# Reshaping a nanobody against VapC9

The target was an archaeal VapC9 PIN-like domain-containing protein.

Target sequence: MNVVLDANALMMPFEYRLNLDLEIKRVLGNVNILVPSCILGELERLSRKRWEAKAALQLAKKYEMIEVEKLGDNGVLEAAKKLNAYVVTNDRAFARILKKEGIKVISMKQNHLVIEND

Starting nanobody, numbered sequentially rather than by an antibody scheme: EVQLVESGGGLVQPGGSLRLSCAASGRTSSITAVGWFRQAPGKGRELVASIAANSTATYYPDSVEGRFTISRDNAKRMVYLQMNSLRAEDTAVYYCAAKVSRSSGDLADYWGQGTQVTVSS

Computed backbone of the complex, before any changes:
Amino acid sequence: MNVVLDANALMMPFEYRLNLDLEIKRVLGNVNILVPSCILGELERLSRKRWEAKAALQLAKKYEMIEVEKLGDNGVLEAAKKLNAYVVTNDRAFARILKKEGIKVISMKQNHLVIEND
Amino acid sequence: EVQLVESGGGLVQPGGSLRLSCAASGRTSSITAVGWFRQAPGKGRELVASIAANSTATYYPDSVEGRFTISRDNAKRMVYLQMNSLRAEDTAVYYCAAKVSRSSGDLADYWGQGTQVTVSS
Repeated sequence: MNVVLDANALMMPFEYRLNLDLEIKRVLGNVNILVPSCILGELERLSRKRWEAKAALQLAKKYEMIEVEKLGDNGVLEAAKKLNAYVVTNDRAFARILKKEGIKVISMKQNHLVIEND
Repeated sequence: EVQLVESGGGLVQPGGSLRLSCAASGRTSSITAVGWFRQAPGKGRELVASIAANSTATYYPDSVEGRFTISRDNAKRMVYLQMNSLRAEDTAVYYCAAKVSRSSGDLADYWGQGTQVTVSS
């Protein structure tokens, strides 16, 4: 079972009182956590203004990377399809797109991760 | 609402070590991350270490990686910066800084007063 992180998910440990690894394990058990290659570029751009993005970029390097051809949200979607993976995101618009594509979504509510239905 | 007080700065020879401390008070339960920044004369503030409040996730830039270690003691409301193998270029005022709940995205929400670290032969 695989989980794909977007940029916002990688920033959660520094923006919220949340332990990302423990929360993923709590909701899904033991899984492979992967970061799409496009997310490194996004974090680099965000890091020019936000120190949590600098930290998230370094955190991202500790997970396995999956190479994708597409950028941004489309790159995350590409990765999720290739891996038949859950996606962790707090972006409501992107979560809606993922659900329409049949991708299972994990989001944060009150400093905890939850599996979204529908 | 959050107060940060640094201590532990001083004069040290190249190759030496110092441990900086940051004592937090006030609404510390709102802190999501703590960072150490430094500012050398005539330069901007540079992030040199950060740690998430609820995990072991840390960050170090290349300039200090392997020499500096950030840690925290939540029970004592303390964050530490262990600085080893100090060099002249590490000379700066060091600031403890805290971020609380997701904000509008600047460097940090709260800052300490700073502590001077001087590395000279």

All structures and outcomes here were predicted by computer, and none was confirmed by experiment.

## The CDR1 and CDR2 strands

The first candidate combined A33F+G35F+T58H. In the starting nanobody, which served as the initial reference, Ala33 lay against the target's Phe14 and Trp51, while Gly35 grazed Trp51 and Thr58 grazed the target's Gln58. By the model's reckoning, this was a far weaker binder than the reference. No reliable pose emerged to explain why. Three larger side chains may have crowded the site, but none could be blamed individually.

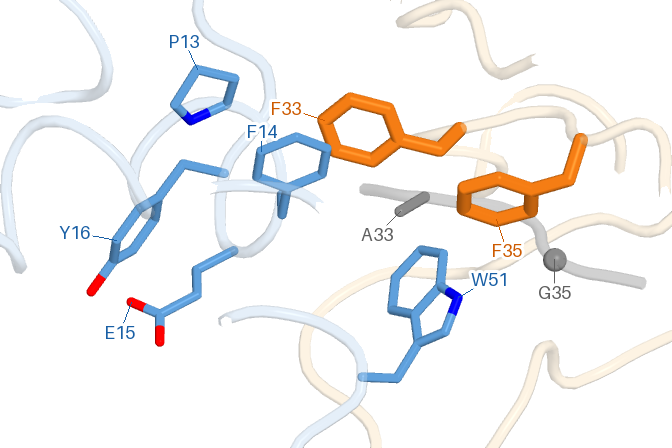
A33F+G35F near target Phe14 and Trp51, with old side chains in gray, new ones in orange and target residues in blue. Dashes in these pictures mark polar contacts in a single prediction; the text goes by what most predictions agree on, which may be fewer bonds.

Y59L replaced a CDR2 tyrosine that rested on Lys54, Ala55 and Gln58 of a target helix. With leucine in place, the nanobody was predicted to bind far worse, and its position on the target became uncertain. A branched side chain probably could not cover the helix as the flat aromatic ring had.

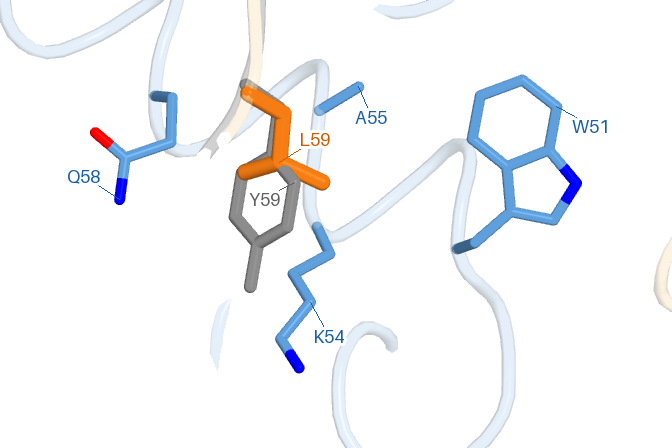
Y59L beside target Lys54, Ala55 and Gln58.

A33L+V34P+G35L changed three consecutive CDR1 residues: Ala33, against the target's Phe14 and Trp51, and Val34 and Gly35, both at the fringe of Trp51. The result for predicted binding was a large loss, with no dependable pose. Proline may have disrupted the strand by removing a backbone hydrogen-bond donor. Both triple changes also enlarged Gly35, which may have little room, though neither isolated it.

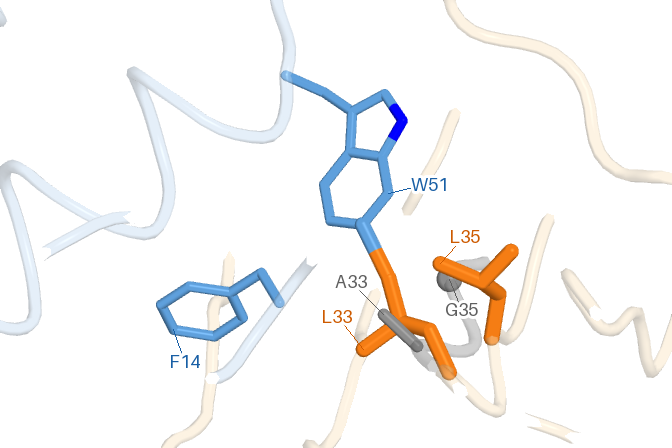
A33L+G35L with target Phe14 and Trp51.

## Around the target's Trp51 helix

A108P altered a CDR3 alanine that only brushed the target's Trp51. The nanobody's modelled grip tightened, and this candidate became the reference. Pro108 sat against the tryptophan, suggesting that its compact ring supplied a well-fitting nonpolar surface while stiffening the loop.

Elsewhere, the binder's Lys99 gained contact with target Glu15 but approached the similarly charged Arg50. The binder's Ala33 eased away from target Phe14 and Trp51, and its Ala52 left target Pro13.

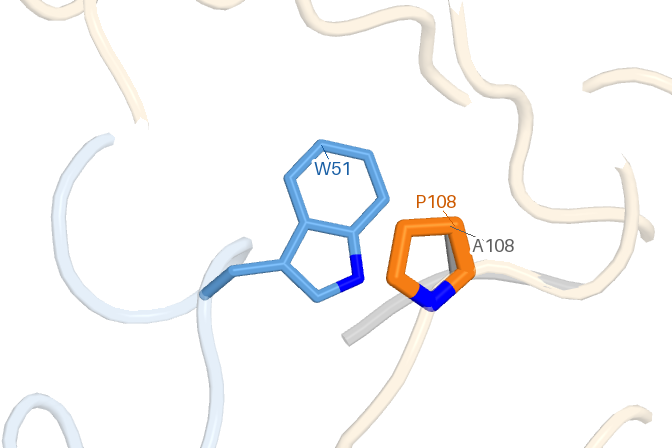
A108P next to target Trp51.

Next door, L107G removed a leucine that made only glancing contact with the target's Trp51. The change left predicted complex formation about the same and was not kept. Glycine skimmed Trp51 too, so the leucine side chain had probably contributed little.

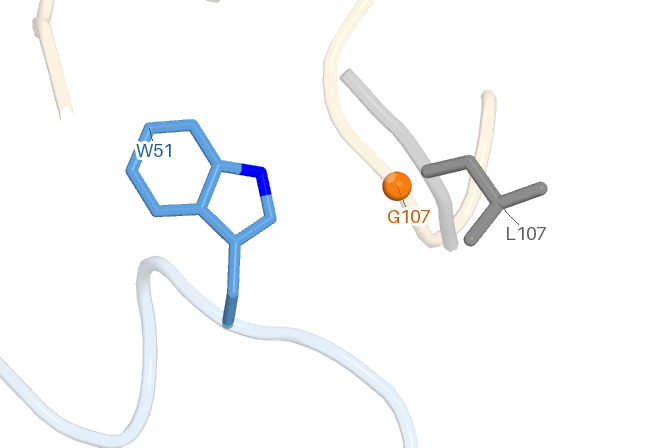
L107G near target Trp51.

Y59G stripped away the CDR2 ring covering the target's Lys54, Ala55 and Gln58. The model judged this a weaker binder than the reference. Gly59 retained just a faint contact with Ala55, although the binder's Ala33 and Ala52 recovered their earlier packing. Together with the leucine result, this suggested that the helix is best served by a broad side chain like tyrosine.

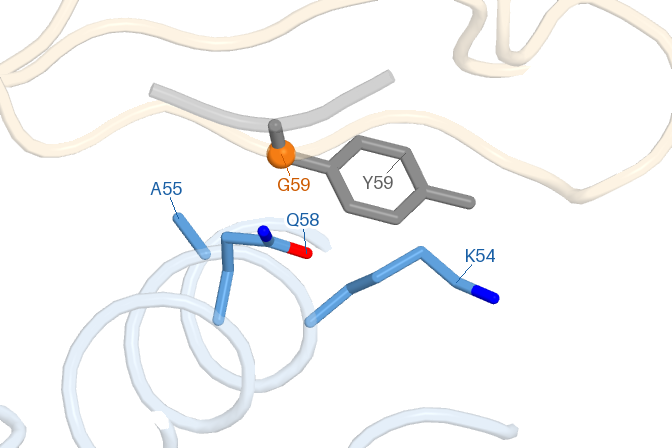
Y59G facing target Lys54, Ala55 and Gln58.

A33F was then tried alone, replacing an alanine that now hardly reached the target's Phe14 and Trp51. With this change, the nanobody was expected to bind far better, and it became the reference. Phe33 pressed against both target aromatics as well as Glu52 and Ala55, apparently filling a gap that a methyl group could not. The first candidate's loss therefore probably came from its other changes or from the absence of Pro108.

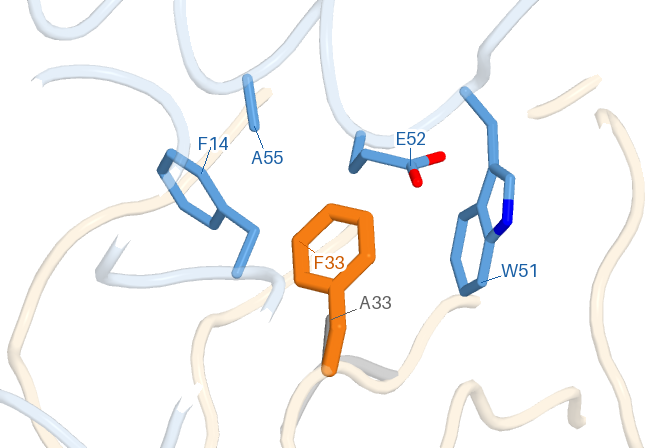
A33F among target Phe14, Trp51, Glu52 and Ala55.

## Along the target's Phe14 to Asn19 stretch

T32A changed a CDR1 threonine that hydrogen-bonded to the backbone of target Phe14 and leaned on Glu15 and Tyr16. Computed binding showed a large loss relative to the reference, and no trustworthy pose remained. Alanine lacks the hydroxyl needed for that bond, which likely helped anchor the loop.

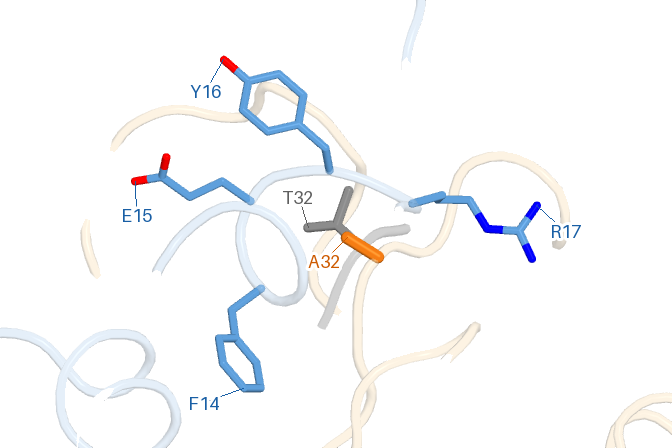
T32A alongside target Phe14, Glu15 and Tyr16.

S29G+A97I+K99T spanned CDR1 and CDR3. Ser29 and Ala97 lightly touched the target's Arg17 and Trp51, respectively. Lys99 contacted target Glu15 and Trp51 and formed a salt bridge with Glu52, despite lying near Arg50. The predicted grip loosened greatly, leaving no reliable pose. Losing lysine's charge and reach was a plausible cause, but the other two changes could also have contributed.

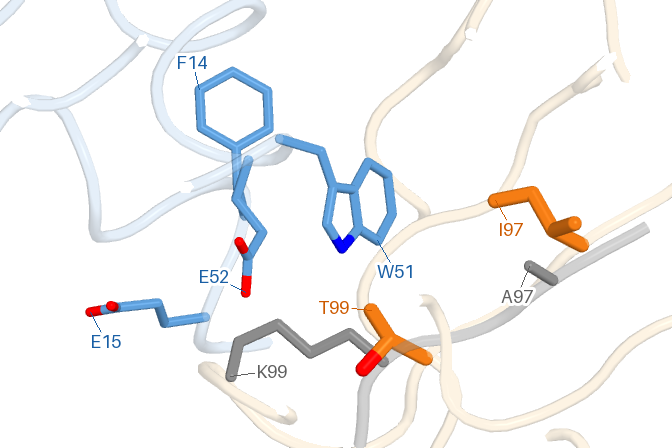
A97I+K99T with target Glu15, Trp51 and Glu52.

In CDR2, N54V replaced an asparagine resting against the target's Arg17. The change was predicted to favor complex formation and was carried into the reference. Val54 kept that contact and added target Leu18. A small hydrophobic side chain probably suited both the leucine and the nonpolar stem of the arginine.

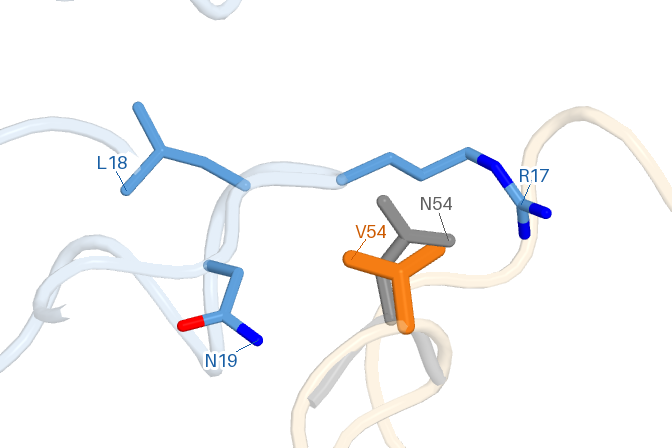
N54V beside target Arg17, Leu18 and Asn19.

S29D put a negative charge at a CDR1 position just within reach of the target's Arg17. By the model's estimate, it bound about as well as the reference, which stayed unchanged. Asp29 remained peripheral and formed no salt bridge, suggesting that opposite charges offer little without suitable geometry.

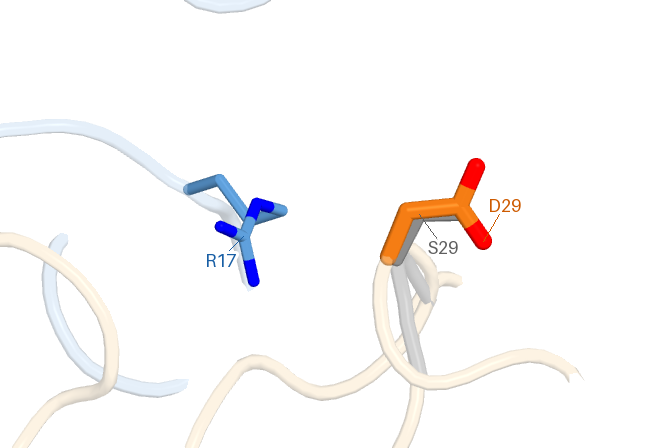
S29D near target Arg17.

S101V exchanged a CDR3 serine that skimmed the target's Glu15. With valine in place, the nanobody was expected to bind much the same, so serine stayed. Val101 brushed target Glu15 and Tyr16, presumably burying too little surface to matter.

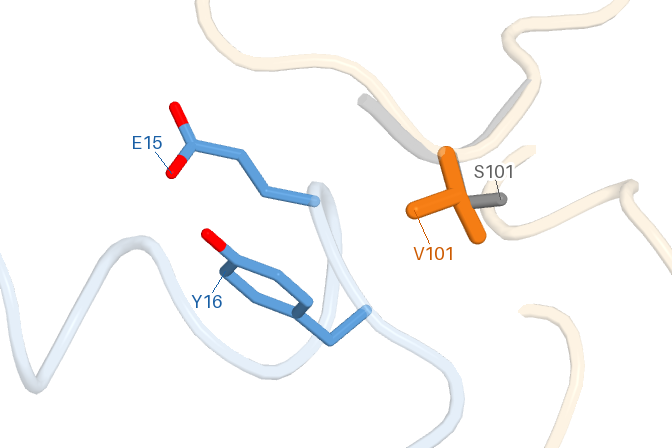
S101V near target Glu15 and Tyr16.

S55L enlarged a CDR2 serine that sat against the target's Asn19. The result was a large loss in predicted binding. Leu55 reached target Pro13 and Leu59 as well as Asn19, but the backbone hydrogen bond between binder Tyr60 and target Gln58 disappeared, and binder Lys99 moved away from target Arg50. The added bulk may have nudged the nanobody out of position, outweighing the new contacts.

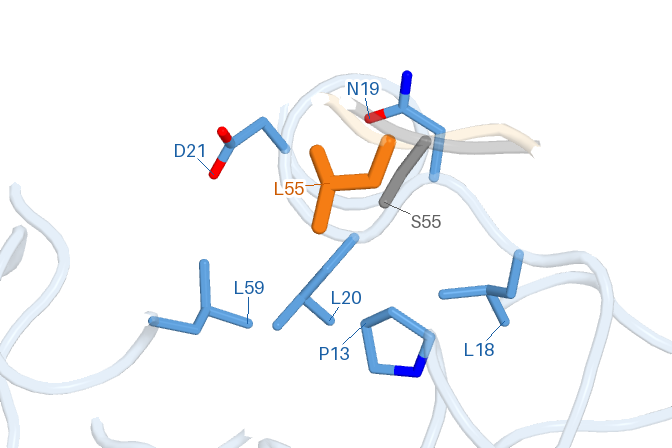
S55L among target Pro13, Asn19 and Leu59.

## The loops facing target Trp51, Arg17 and Gln58

A97P changed an alanine at the base of CDR3 that scarcely touched the target's Trp51. The modelled grip loosened sharply, and no dependable pose was found. With so little direct contact to lose, the likelier explanation was that proline distorted the strand supporting the loop.

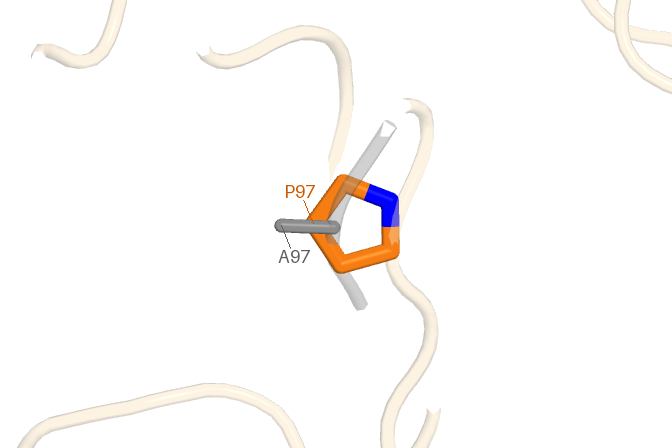
A97P, with no target residue close enough to be drawn.

I31L swapped isomers at a CDR1 position whose backbone hydrogen-bonded to the target's Arg17. The change was predicted to disfavor complex formation and was dropped. The bond survived, so the contacts did not explain the loss. Isoleucine's branching may help shape the loop.

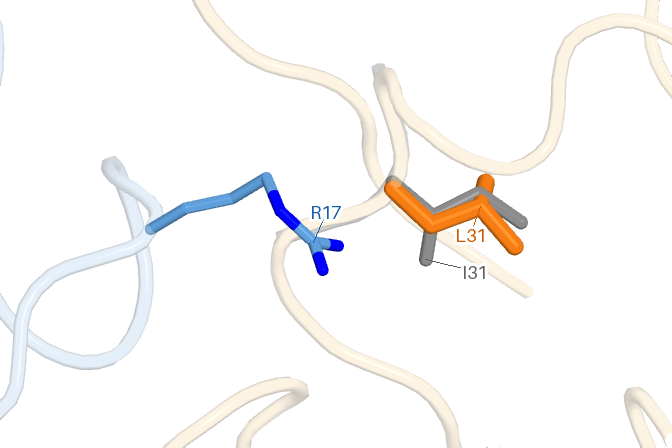
I31L beside target Arg17.

P108I replaced the CDR3 proline lying against the target's Trp51. The model rated this a far weaker binder than the reference. Ile108 still met Trp51, and binder Ser29 gained a backbone hydrogen bond to target Arg17. However, the binder's Phe33, Ser50 and Lys99 lost their packing against target Glu52, Trp51 and Glu15, respectively. Since proline outperformed both alanine and isoleucine, its shape and rigidity probably mattered more than hydrophobicity alone.

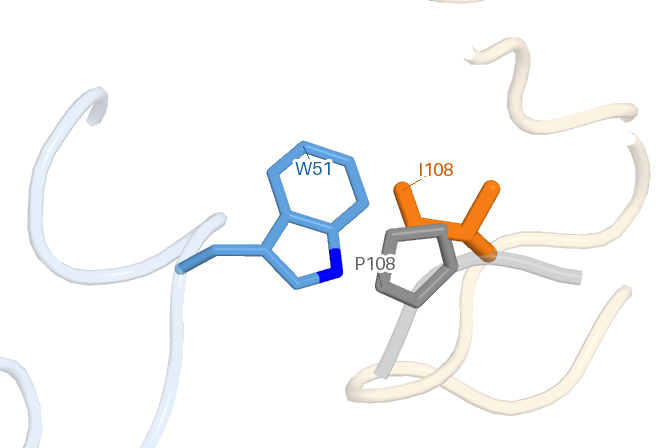
P108I next to target Trp51.

A53I+A57F+R102G changed CDR2 and CDR3 together. Ala57 rested on the target's Phe14, while Ala53 and Arg102 only grazed target Arg17 and Glu15, respectively. With all three in place, the nanobody was predicted to bind better and became the reference.

Phe57 kept the Phe14 contact and extended to target Gln58, Leu59 and Lys62, although binder Tyr60 lost its backbone hydrogen bond to Gln58. Ile53 and Gly102 stayed marginal. The ring's wider coverage offered one explanation, but no candidate separated the changes, so the gain belonged to the trio.

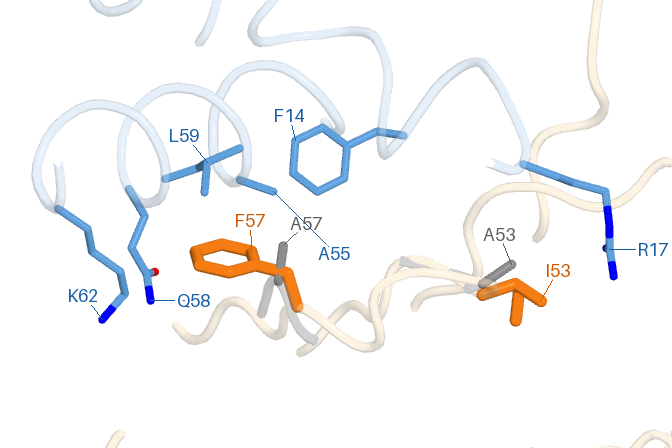
A53I+A57F with target Phe14, Arg17, Gln58, Leu59 and Lys62.

## The whole interface

The best design overall carried A33F+A53I+N54V+A57F+R102G+A108P. It was predicted to bind far better than the starting nanobody, with a confidently modelled interface.

Final sequence: EVQLVESGGGLVQPGGSLRLSCAASGRTSSITFVGWFRQAPGKGRELVASIAIVSTFTYYPDSVEGRFTISRDNAKRMVYLQMNSLRAEDTAVYYCAAKVSGSSGDLPDYWGQGTQVTVSS

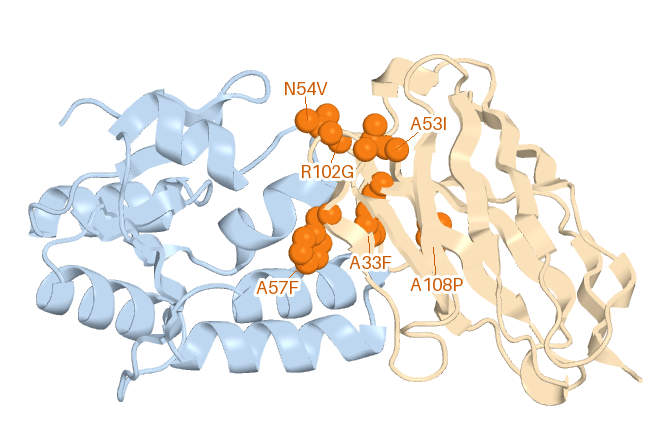
The final complex, with the target in pale blue, the binder in pale orange and the side chains that differ from the start as orange spheres.

The predictions favored a binder that closely surrounds the target's Phe14 and Trp51. On the nanobody, that meant an aromatic Phe33 touching both, with compact Pro108 and the framework's hydrophobic Phe37 and Leu47 around the tryptophan. They also favored the binder's broad Tyr59 along the target helix and a small nonpolar Val54 by target Arg17 and Leu18. The binder's Phe57 extended the aromatic surface, though it was only assessed alongside other changes.

Among the binder's polar contacts, the predictions supported keeping the hydroxyl of Thr32, isoleucine at the backbone-bonded position 31, and probably Lys99 for its salt bridge to target Glu52. They argued against leucine at 55, proline at 97, isoleucine at 108 and, less certainly, bulk at 35. Single changes at the peripheral positions 29, 101 and 107 made little difference. What this target appeared to reward was filling gaps near its hydrophobic residues while leaving the neighboring anchors in place.